# Mutating a nanobody against a DUF3310 domain-containing protein

The target is a DUF3310 domain-containing protein from an uncultured Mitsuokella species: MADVIHPAYYNSKSGRDVIEVAMDFGLNVFQFNTLKYLVRAGRKDPSKTLEDISKAEEYLERWKDYVKKEGRG

The starting binder is a nanobody of 122 residues: QVQLVETGGGLVQAGGSLRLSCAASGNTSNIQAIGWYRQAPGKQRELVAAIDSDGDTMYADSVQGRFTISRDNAKNAVYLQMNSLTPEDTAVYFCNALQKRSPTSPDFYVYWGQGTQVTVSS

A model of the two together, with the target as the first chain:
């Protein structure tokens, strides 16, 4: 039963997806992209696990920069 | 603001195919994800397929291998090719998009189309 086409690594076992989570929780672009890369890390392409982690870190850093510019902290 | 208009729904025999189109108009810059959800009577809305700004595609398990999402940036359109349809695919199909509110805002506007009915007879 191995399906080479699109294993369910972007979907939870309950059938939810990252886009639906973003809408349900009102996630912003930083949160959405961080979650996307965390879910994908090590699952979509294991040879790119560090790259996916690095992208998640990048979006967290961009979010911190945004908060600093808004004077919140 | 973005307006999303679905076309291509209709009645089709089981085993048949349909191609849905979602045309986006208005200010379509900074769309971060766009795709298709569906809702059958008495059921919760569920994701069918989506494509994000990185070009990554997502599919529900129930449509994997049968449906294909694609984007035509020149026409500001997203398509859902639906093959090997079964009566369980009968639903209203909605186009949905997430767009940044401005180049500097991290928040999204969420848009929904009016929906197009797909009915698959046995």
């Amino acid at each position: 039963m191995a399906d080479v086409i699109h294993p369910a690594y972007y979907n939870s076992k309950s059938g939810r997806d990252v886009i639906e989570v973003a809408m349900d929780f009102g996630l912003n672009v930083f949160q959405f992209n961080t979650l996307k890369y965390l879910v994908r890390a090590g699952r979509k392409d294991p040879s790119k696990t560090l790259e996916d982690i690095s992208k998640a870190e990048e979006y967290l850093e961009r979010w911190k920069d945004y908060v600093k510019k808004e004077g919140r902290g | 603001q973005v307006q999303l208009v679905e076309t291509g729904g209709g009645l089709v025999q089981a085993g048949g195919s349909l191609r849905l189109s979602c045309a986006a108009s208005g200010n379509t810059s900074n769309i971060q994800a766009i795709g298709w959800y569906r809702q059958a009577p008495g059921k919760q809305r569920e994701l069918v397929a989506a494509i994000d700004s990185d070009g990554d595609t997502m599919y529900a398990d129930s449509v994997q291998g049968r449906f294909t999402i694609s984007r035509d940036n020149a026409k500001n359109a997203v398509y859902l090719q639906m093959n090997s349809l079964t009566p369980e695919d009968t639903a209203v199909y909605f186009c949905n998009a997430l767009q940044k509110r401005s180049p500097t805002s991290p928040d999204f506007y969420v848009y929904w189309g009016q929906g197009t009915q797909v009915t698959v007879s046995s």

Residues are numbered sequentially along each chain, without an antibody numbering scheme. The site on the target includes a nonpolar stretch (Ile19, Met23, Val29, Phe30, Phe32), a basic cluster (Lys36, Arg40, Lys44) and an N-terminal loop carrying Tyr10. The nanobody meets it with its three CDR loops and part of its framework. All structures here, and all statements about binding, come from computed predictions rather than measurements. Each candidate is made from the current lead, the best design so far, and compared with it.

1. The first candidate combines Asp56→Arg and Met58→Lys in CDR2. Asp56 forms salt bridges with the target's Lys36, Arg40 and Lys44, while Met58 rests against its Tyr10 and Ile19. The modelled interaction gets weaker, and no reliable binding pose emerges. Added positive charge near a basic cluster is a likely cause, though the mutations cannot be judged separately.

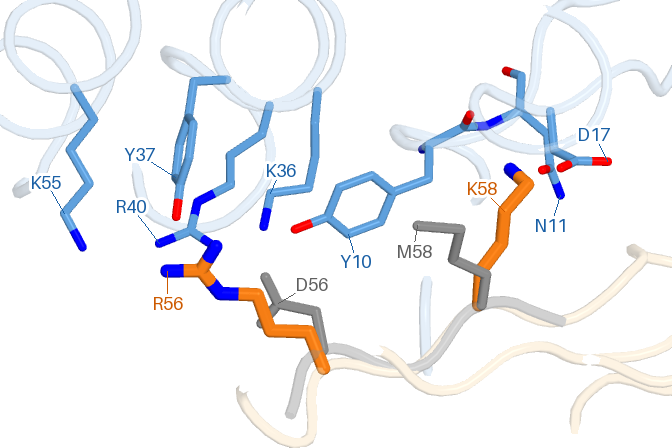
Asp56→Arg and Met58→Lys laid onto the earlier pose near the target's Tyr10, Lys36 and Arg40, with old side chains gray, new ones orange and target residues blue. Here and below, any dashes link polar atoms that lie close in one sampled model; the discussion ignores those that don't recur across predictions.

2. Asp54→Phe and Thr57→Asn also fall in CDR2. Asp54 pairs with the target's Lys36 and hydrogen-bonds to its Tyr37, whereas Thr57 only grazes its Tyr10. This pair weakens the modelled interaction and leaves the binder's placement uncertain. Phenylalanine can make neither of the aspartate's polar contacts, which may account for the loss, but Asn57 could contribute too.

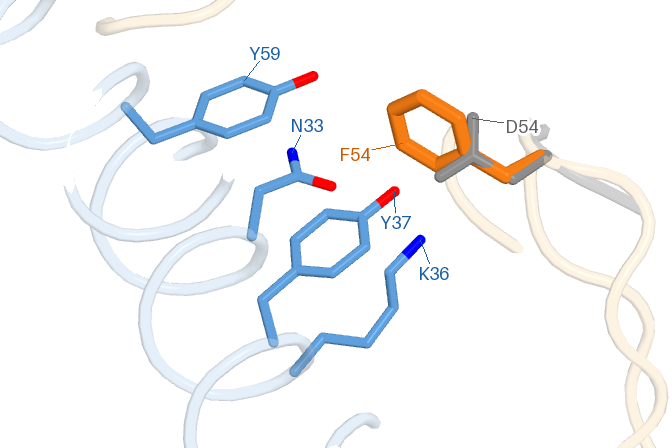
Asp54→Phe laid onto the earlier pose beside the target's Asn33, Lys36 and Tyr37.

3. In CDR3, Leu98→Tyr comes with Pro106→Leu. Leu98 touches the target's Ile19 and Met23. Pro106 lies against its Asn28, Phe30 and Tyr66 and makes a backbone-to-backbone hydrogen bond with its Val29. The result is a weaker modelled interaction, with no dependable pose. Both replacements are larger, so crowding is possible, but there are no contacts to confirm it.

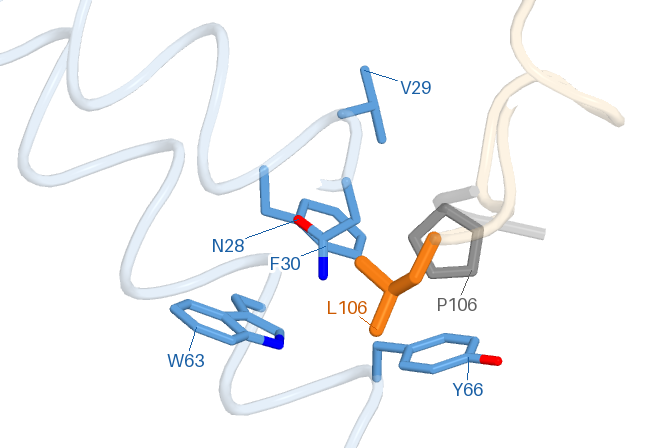
Pro106→Leu laid onto the earlier pose near the target's Asn28, Val29, Phe30 and Tyr66.

4. Phe108→Leu changes a CDR3 residue that sits against the target's Leu27, Asn28, Val29 and Phe32. The modelled interaction gets much stronger, and this candidate becomes the current lead. Leu108 keeps these neighbors except Leu27. In CDR1, Gln32 now reaches the target's Phe32 and hydrogen-bonds to its Asn33, although some contacts elsewhere lapse, including the salt bridge from the binder's Asp56 to the target's Lys36. A smaller side chain that is still hydrophobic probably lets the binder settle more comfortably.

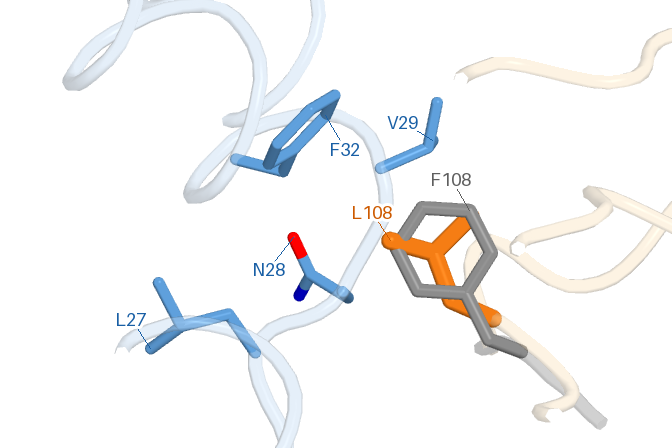
Phe108→Leu among the target's Leu27, Asn28, Val29 and Phe32.

5. Pro106→Gln alters the CDR3 proline that nestles against the target's Asn28, Phe30 and Tyr66. The modelled interaction becomes far weaker. Gln106 retains the backbone hydrogen bond to the target's Val29 and still touches Phe30 and Tyr66, but loses Asn28, and the binder's Asp54 loses a salt bridge it has gained with the target's Arg40. A flexible, polar side chain seems a poor match for this largely aromatic spot.

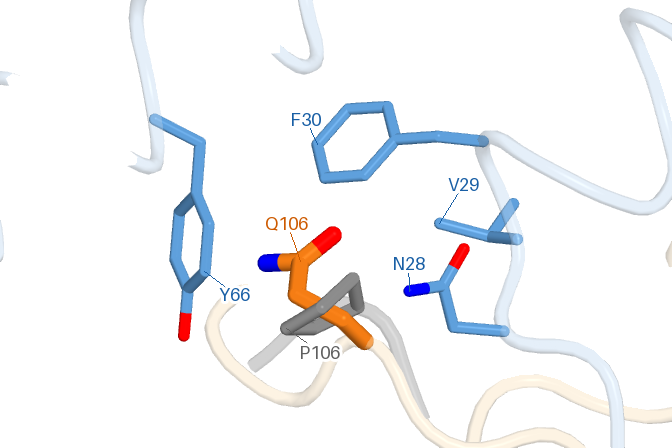
Pro106→Gln beside the target's Asn28, Val29, Phe30 and Tyr66.

6. Lys100→Ile replaces a CDR3 residue that leans on the target's Val29. The modelled interaction weakens sharply, and the binder has no trustworthy pose. The old contact does not explain so large an effect. Isoleucine branches next to the backbone and may disturb the loop's shape, so a nonpolar neighbor alone is not enough reason to remove a lysine.

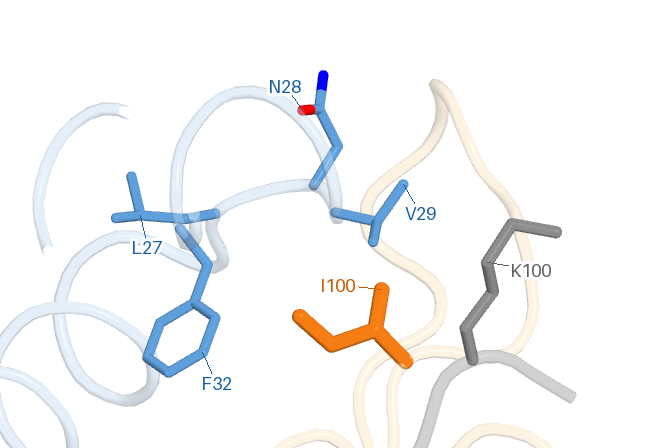
Lys100→Ile laid onto the earlier pose near the target's Leu27, Val29 and Phe32.

7. Leu108→Met swaps the CDR3 side chain that meets the target's Asn28, Val29 and Phe32. The modelled interaction is essentially unchanged, and the current lead keeps leucine. Met108 touches the same residues, presumably because it is similar in size and also nonpolar.

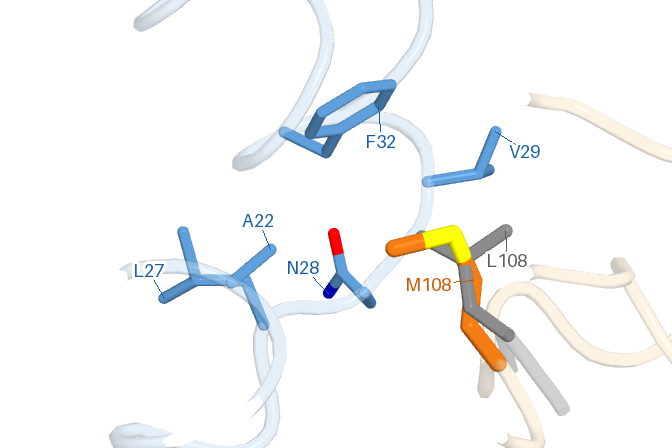
Leu108→Met against the target's Asn28, Val29 and Phe32.

8. This candidate carries Asp54→Gln and Lys100→Phe. Asp54 forms salt bridges with the target's Lys36 and Arg40 and a hydrogen bond with its Tyr37, and Lys100 contacts its Val29. Together the mutations make the modelled interaction weaker. Phe100 still meets Val29, but Gln54 only brushes the target's Lys36 and Tyr37. The missing negative charge is the more visible loss, though neither mutation is isolated.

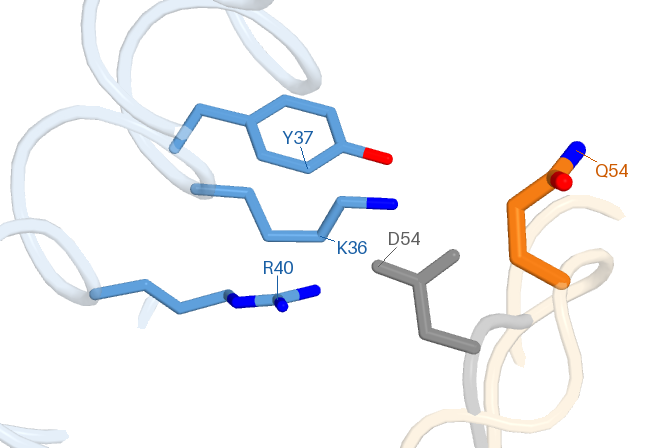
Asp54→Gln facing the target's Lys36, Tyr37 and Arg40.

9. Leu108→Thr puts a small hydroxyl-bearing residue where leucine covers the target's Asn28, Val29 and Phe32. The modelled interaction gets much weaker, with no settled pose. Threonine is probably too short and polar to fill the space. Alongside phenylalanine and methionine, this suggests a preference for a medium-sized hydrophobic side chain.

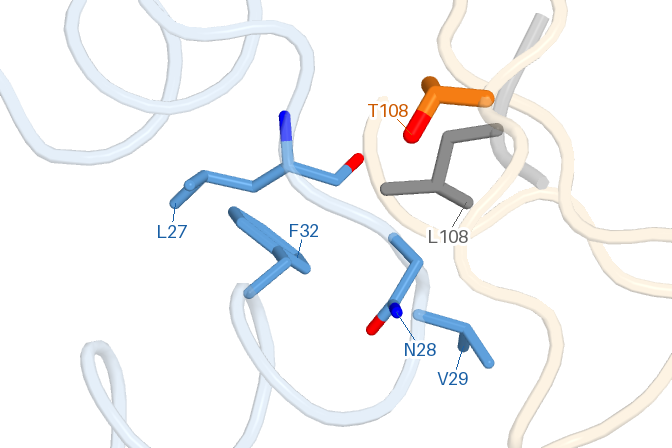
Leu108→Thr laid onto the earlier pose near the target's Asn28, Val29 and Phe32.

10. Met58→His in CDR2 is paired with Asn96→Phe in CDR3. Met58 lies on the target's Tyr10 and Ile19, while Asn96 makes only glancing contact with its Ile19 and Met23. The modelled interaction grows much stronger, so both mutations join Leu108 in the current lead. His58 keeps the old neighbors and adds a hydrogen bond to the target's Asp17. Phe96 presses against Ile19 and Met23, and the binder's framework residue Leu47 gains a backbone hydrogen bond to the target's Glu20. A new polar partner and better coverage of a nonpolar patch are both plausible benefits, and their shares are unknown.

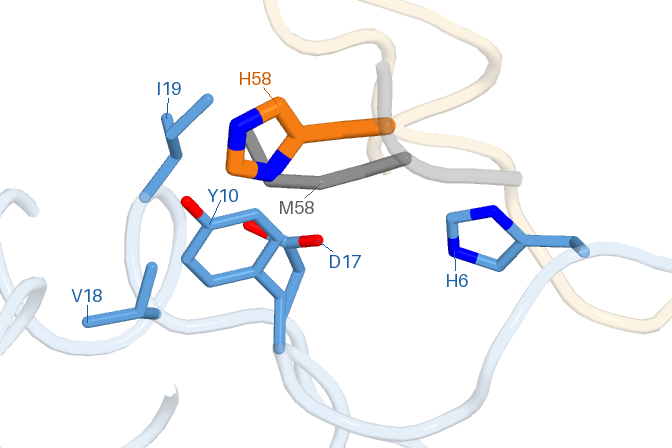
Met58→His beside the target's Tyr10, Asp17 and Ile19.

11. Asp54→Leu is combined with Leu108→Asn. Asp54 engages the target's Lys36, Arg40 and Tyr37, and Leu108 its Asn28, Val29 and Phe32. A far weaker modelled interaction follows, and the binder shifts position. Leu54 touches the target's Tyr37 and Tyr59 but makes no salt bridges, while Asn108 trades the old packing for a hydrogen bond to the backbone of the target's Met23. Each mutation appears to remove the chemistry its surroundings call for.

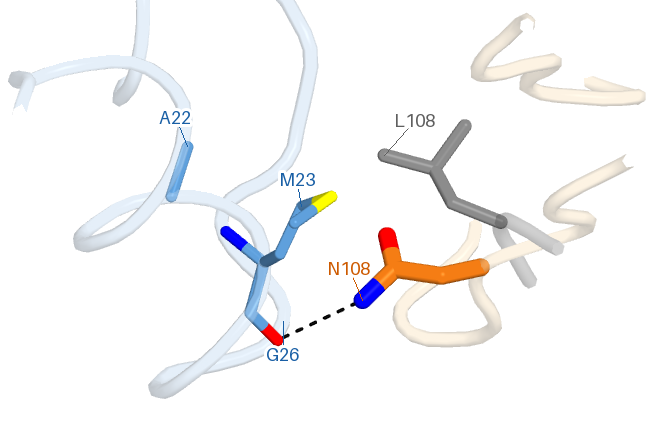
Leu108→Asn near the target's Ala22, Met23 and Gly26, with the old binder laid onto the new pose.

12. Pro106→Ile changes the CDR3 residue lying against the target's Asn28, Phe30 and Tyr66. The modelled interaction holds about steady, and proline stays in the current lead. Ile106 preserves these contacts and the backbone hydrogen bond to the target's Val29. Given the result with glutamine, a well-fitting nonpolar side chain seems to matter more than the proline ring itself.

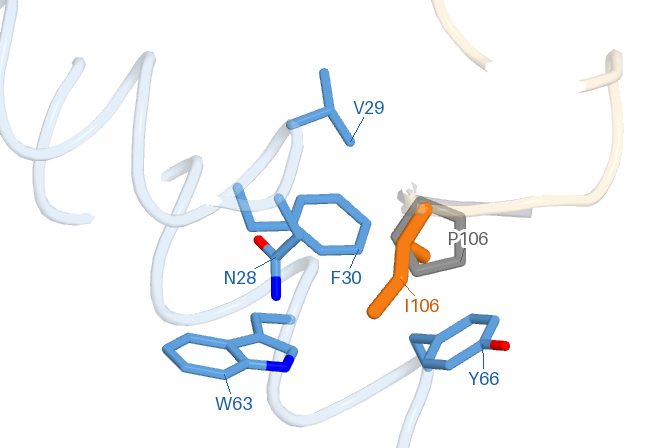
Pro106→Ile against the target's Asn28, Val29, Phe30 and Tyr66.

13. Asp56→Lys reverses a charge in CDR2. In the current lead, Asp56 touches and hydrogen-bonds to the target's Tyr10 and pairs with its Arg40 and Lys44. The modelled interaction is much weaker, and no credible pose remains. Attraction to the basic cluster has probably become repulsion. This single mutation supports the reading of the earlier candidate with arginine here.

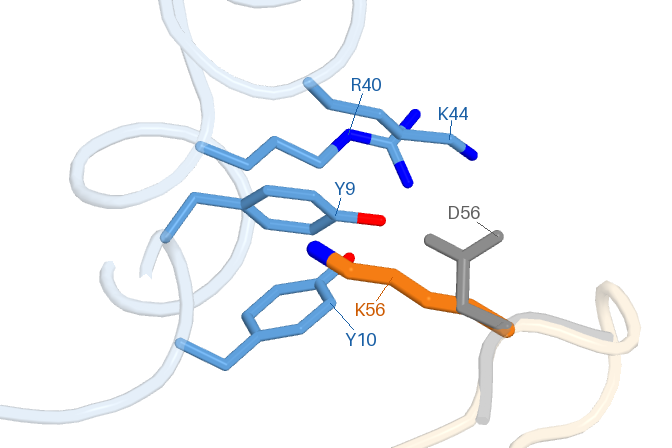
Asp56→Lys laid onto the earlier pose near the target's Tyr10, Arg40 and Lys44.

14. Asp52→Lys in CDR2 accompanies Leu108→Thr in CDR3. Asp52 makes a salt bridge with the target's Lys36, and Leu108 sits on its Asn28, Val29 and Phe32. The modelled interaction weakens greatly, and the binder cannot be placed with confidence. Placing lysine opposite lysine looks unfavorable, but Thr108 has already produced such a loss alone, so this says little about position 52.

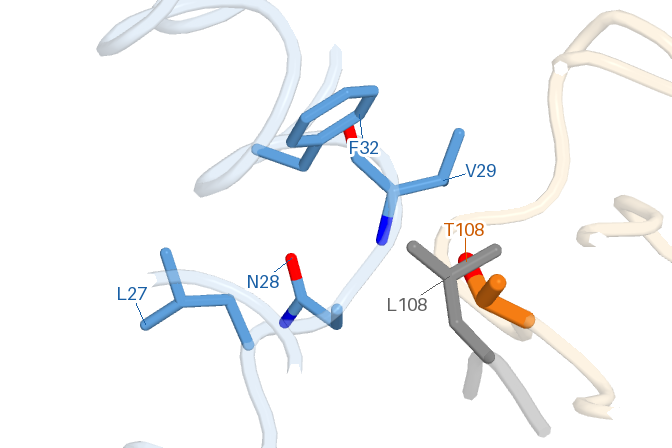
Leu108→Thr laid onto the earlier pose by the target's Leu27, Asn28, Val29 and Phe32.

15. Asp56→Ser and Leu108→Pro change the binder's contacts with the target's Tyr10, Arg40 and Lys44 on one side and its Asn28, Val29 and Phe32 on the other. The modelled interaction gets far weaker as the binder moves. Ser56 touches the target's Tyr10 and hydrogen-bonds to its Lys36, while Pro108 makes no lasting contact. A neutral hydroxyl probably cannot replace the salt bridges, and proline may both underfill its site and reshape CDR3.

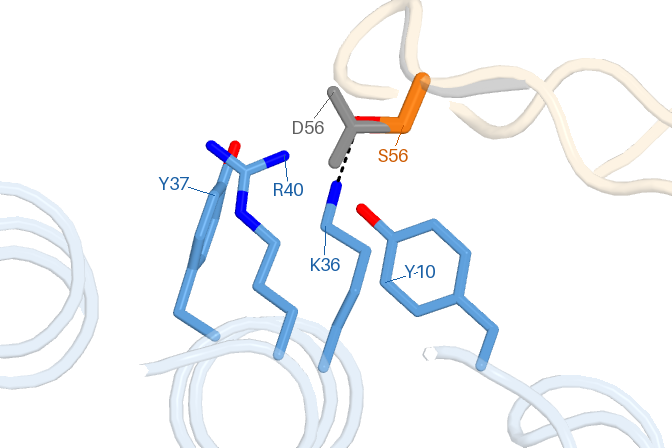
Asp56→Ser near the target's Tyr10, Lys36 and Arg40, with the old binder laid onto the new pose.

16. Leu98→Arg alters a CDR3 residue that now rests on the target's Phe32. The outcome is a much weaker modelled interaction, without a reliable pose. Arginine likely brings too much bulk and an unpaired charge into nonpolar surroundings. The earlier tyrosine, though not tested alone, is also larger and more polar than leucine.

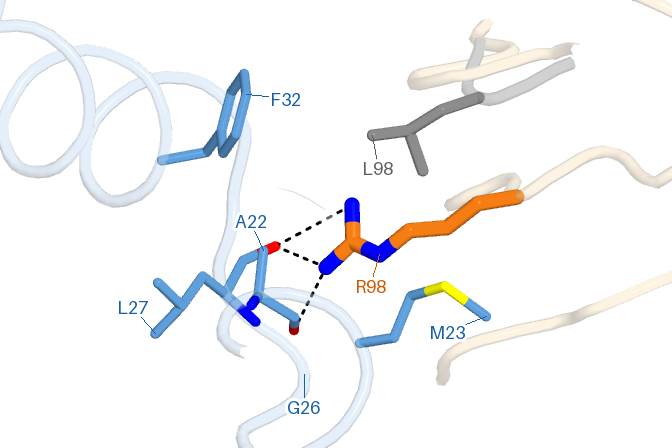
Leu98→Arg near the target's Met23, Leu27 and Phe32.

17. Gln32→Asp in CDR1 is joined by His58→Ile in CDR2. Gln32 touches the target's Val29 and Phe32 and hydrogen-bonds to its Asn33. His58 contacts its Tyr10 and Ile19 and hydrogen-bonds to its Asp17. These mutations leave the modelled interaction far weaker. Asp32 keeps Phe32 and Asn33 but loses Val29, and Ile58 retains only Tyr10. Losing the bond to Asp17 may matter, as may placing a charge beside a nonpolar surface.

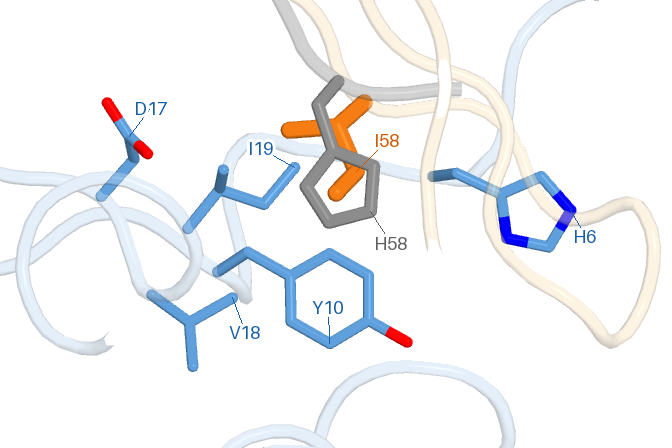
His58→Ile beside the target's Tyr10, Asp17 and Ile19.

18. Ala33→Val in CDR1 and Ala50→Ile in CDR2 enlarge residues near the target's Ile19, which Ala33 touches and Ala50 just skims. The modelled interaction gets much weaker. Both new side chains contact Ile19, with Val33 also reaching the target's Phe32 and Ile50 its Tyr10. However, the binder's Tyr37 loses the target's Met23, and its Leu47 loses the target's Glu20. The extra bulk may prop the framework away, so added local contacts need not help the whole interface.

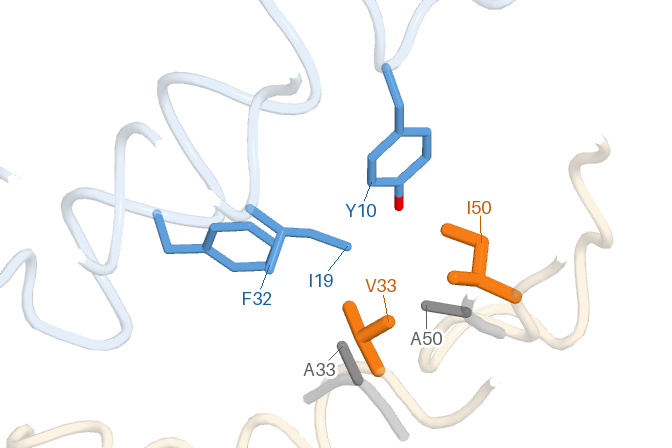
Ala33→Val and Ala50→Ile near the target's Tyr10, Ile19 and Phe32.

The best design overall is candidate 10, which carries Met58→His, Asn96→Phe and Phe108→Leu. Its modelled interaction is much stronger than the starting nanobody's, and its interface is confidently predicted.

Its sequence is: QVQLVETGGGLVQAGGSLRLSCAASGNTSNIQAIGWYRQAPGKQRELVAAIDSDGDTHYADSVQGRFTISRDNAKNAVYLQMNSLTPEDTAVYFCFALQKRSPTSPDLYVYWGQGTQVTVSS

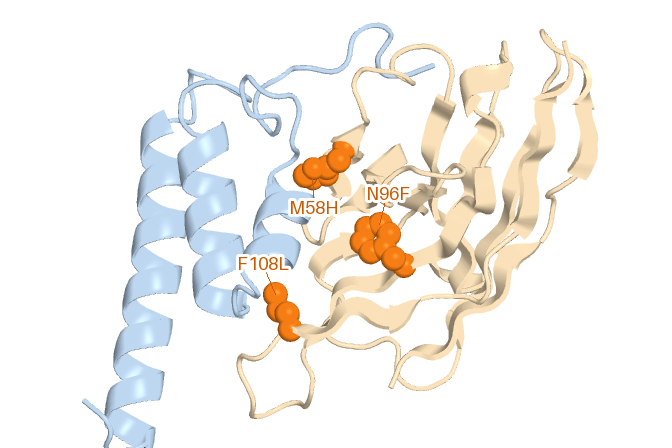
The whole final complex, with the target pale blue, the binder pale orange and the side chains that differ from the start as orange spheres.

Against this target, the predictions favor an acidic CDR2, with Asp52, Asp54 and Asp56 facing the target's Lys36, Arg40 and Lys44. The evidence is clearest against a positive charge at binder position 56. They also favor the combination of His58, which hydrogen-bonds to the target's Asp17, and Phe96, which covers its Ile19 and Met23.

In CDR3, the predictions favor nonpolar side chains of the proper size: leucine or methionine at 108 for the target's Val29 and Phe32, proline or isoleucine at 106 for its Phe30 and Tyr66, and leucine at 98 for its Phe32. They support keeping the binder's Lys100, and more tentatively its Gln32. The changes they disfavor are removing the CDR2 acids, putting polar or charged residues at 98, 106 or 108, an aromatic ring at 108, and enlarging the alanines at 33 and 50 together.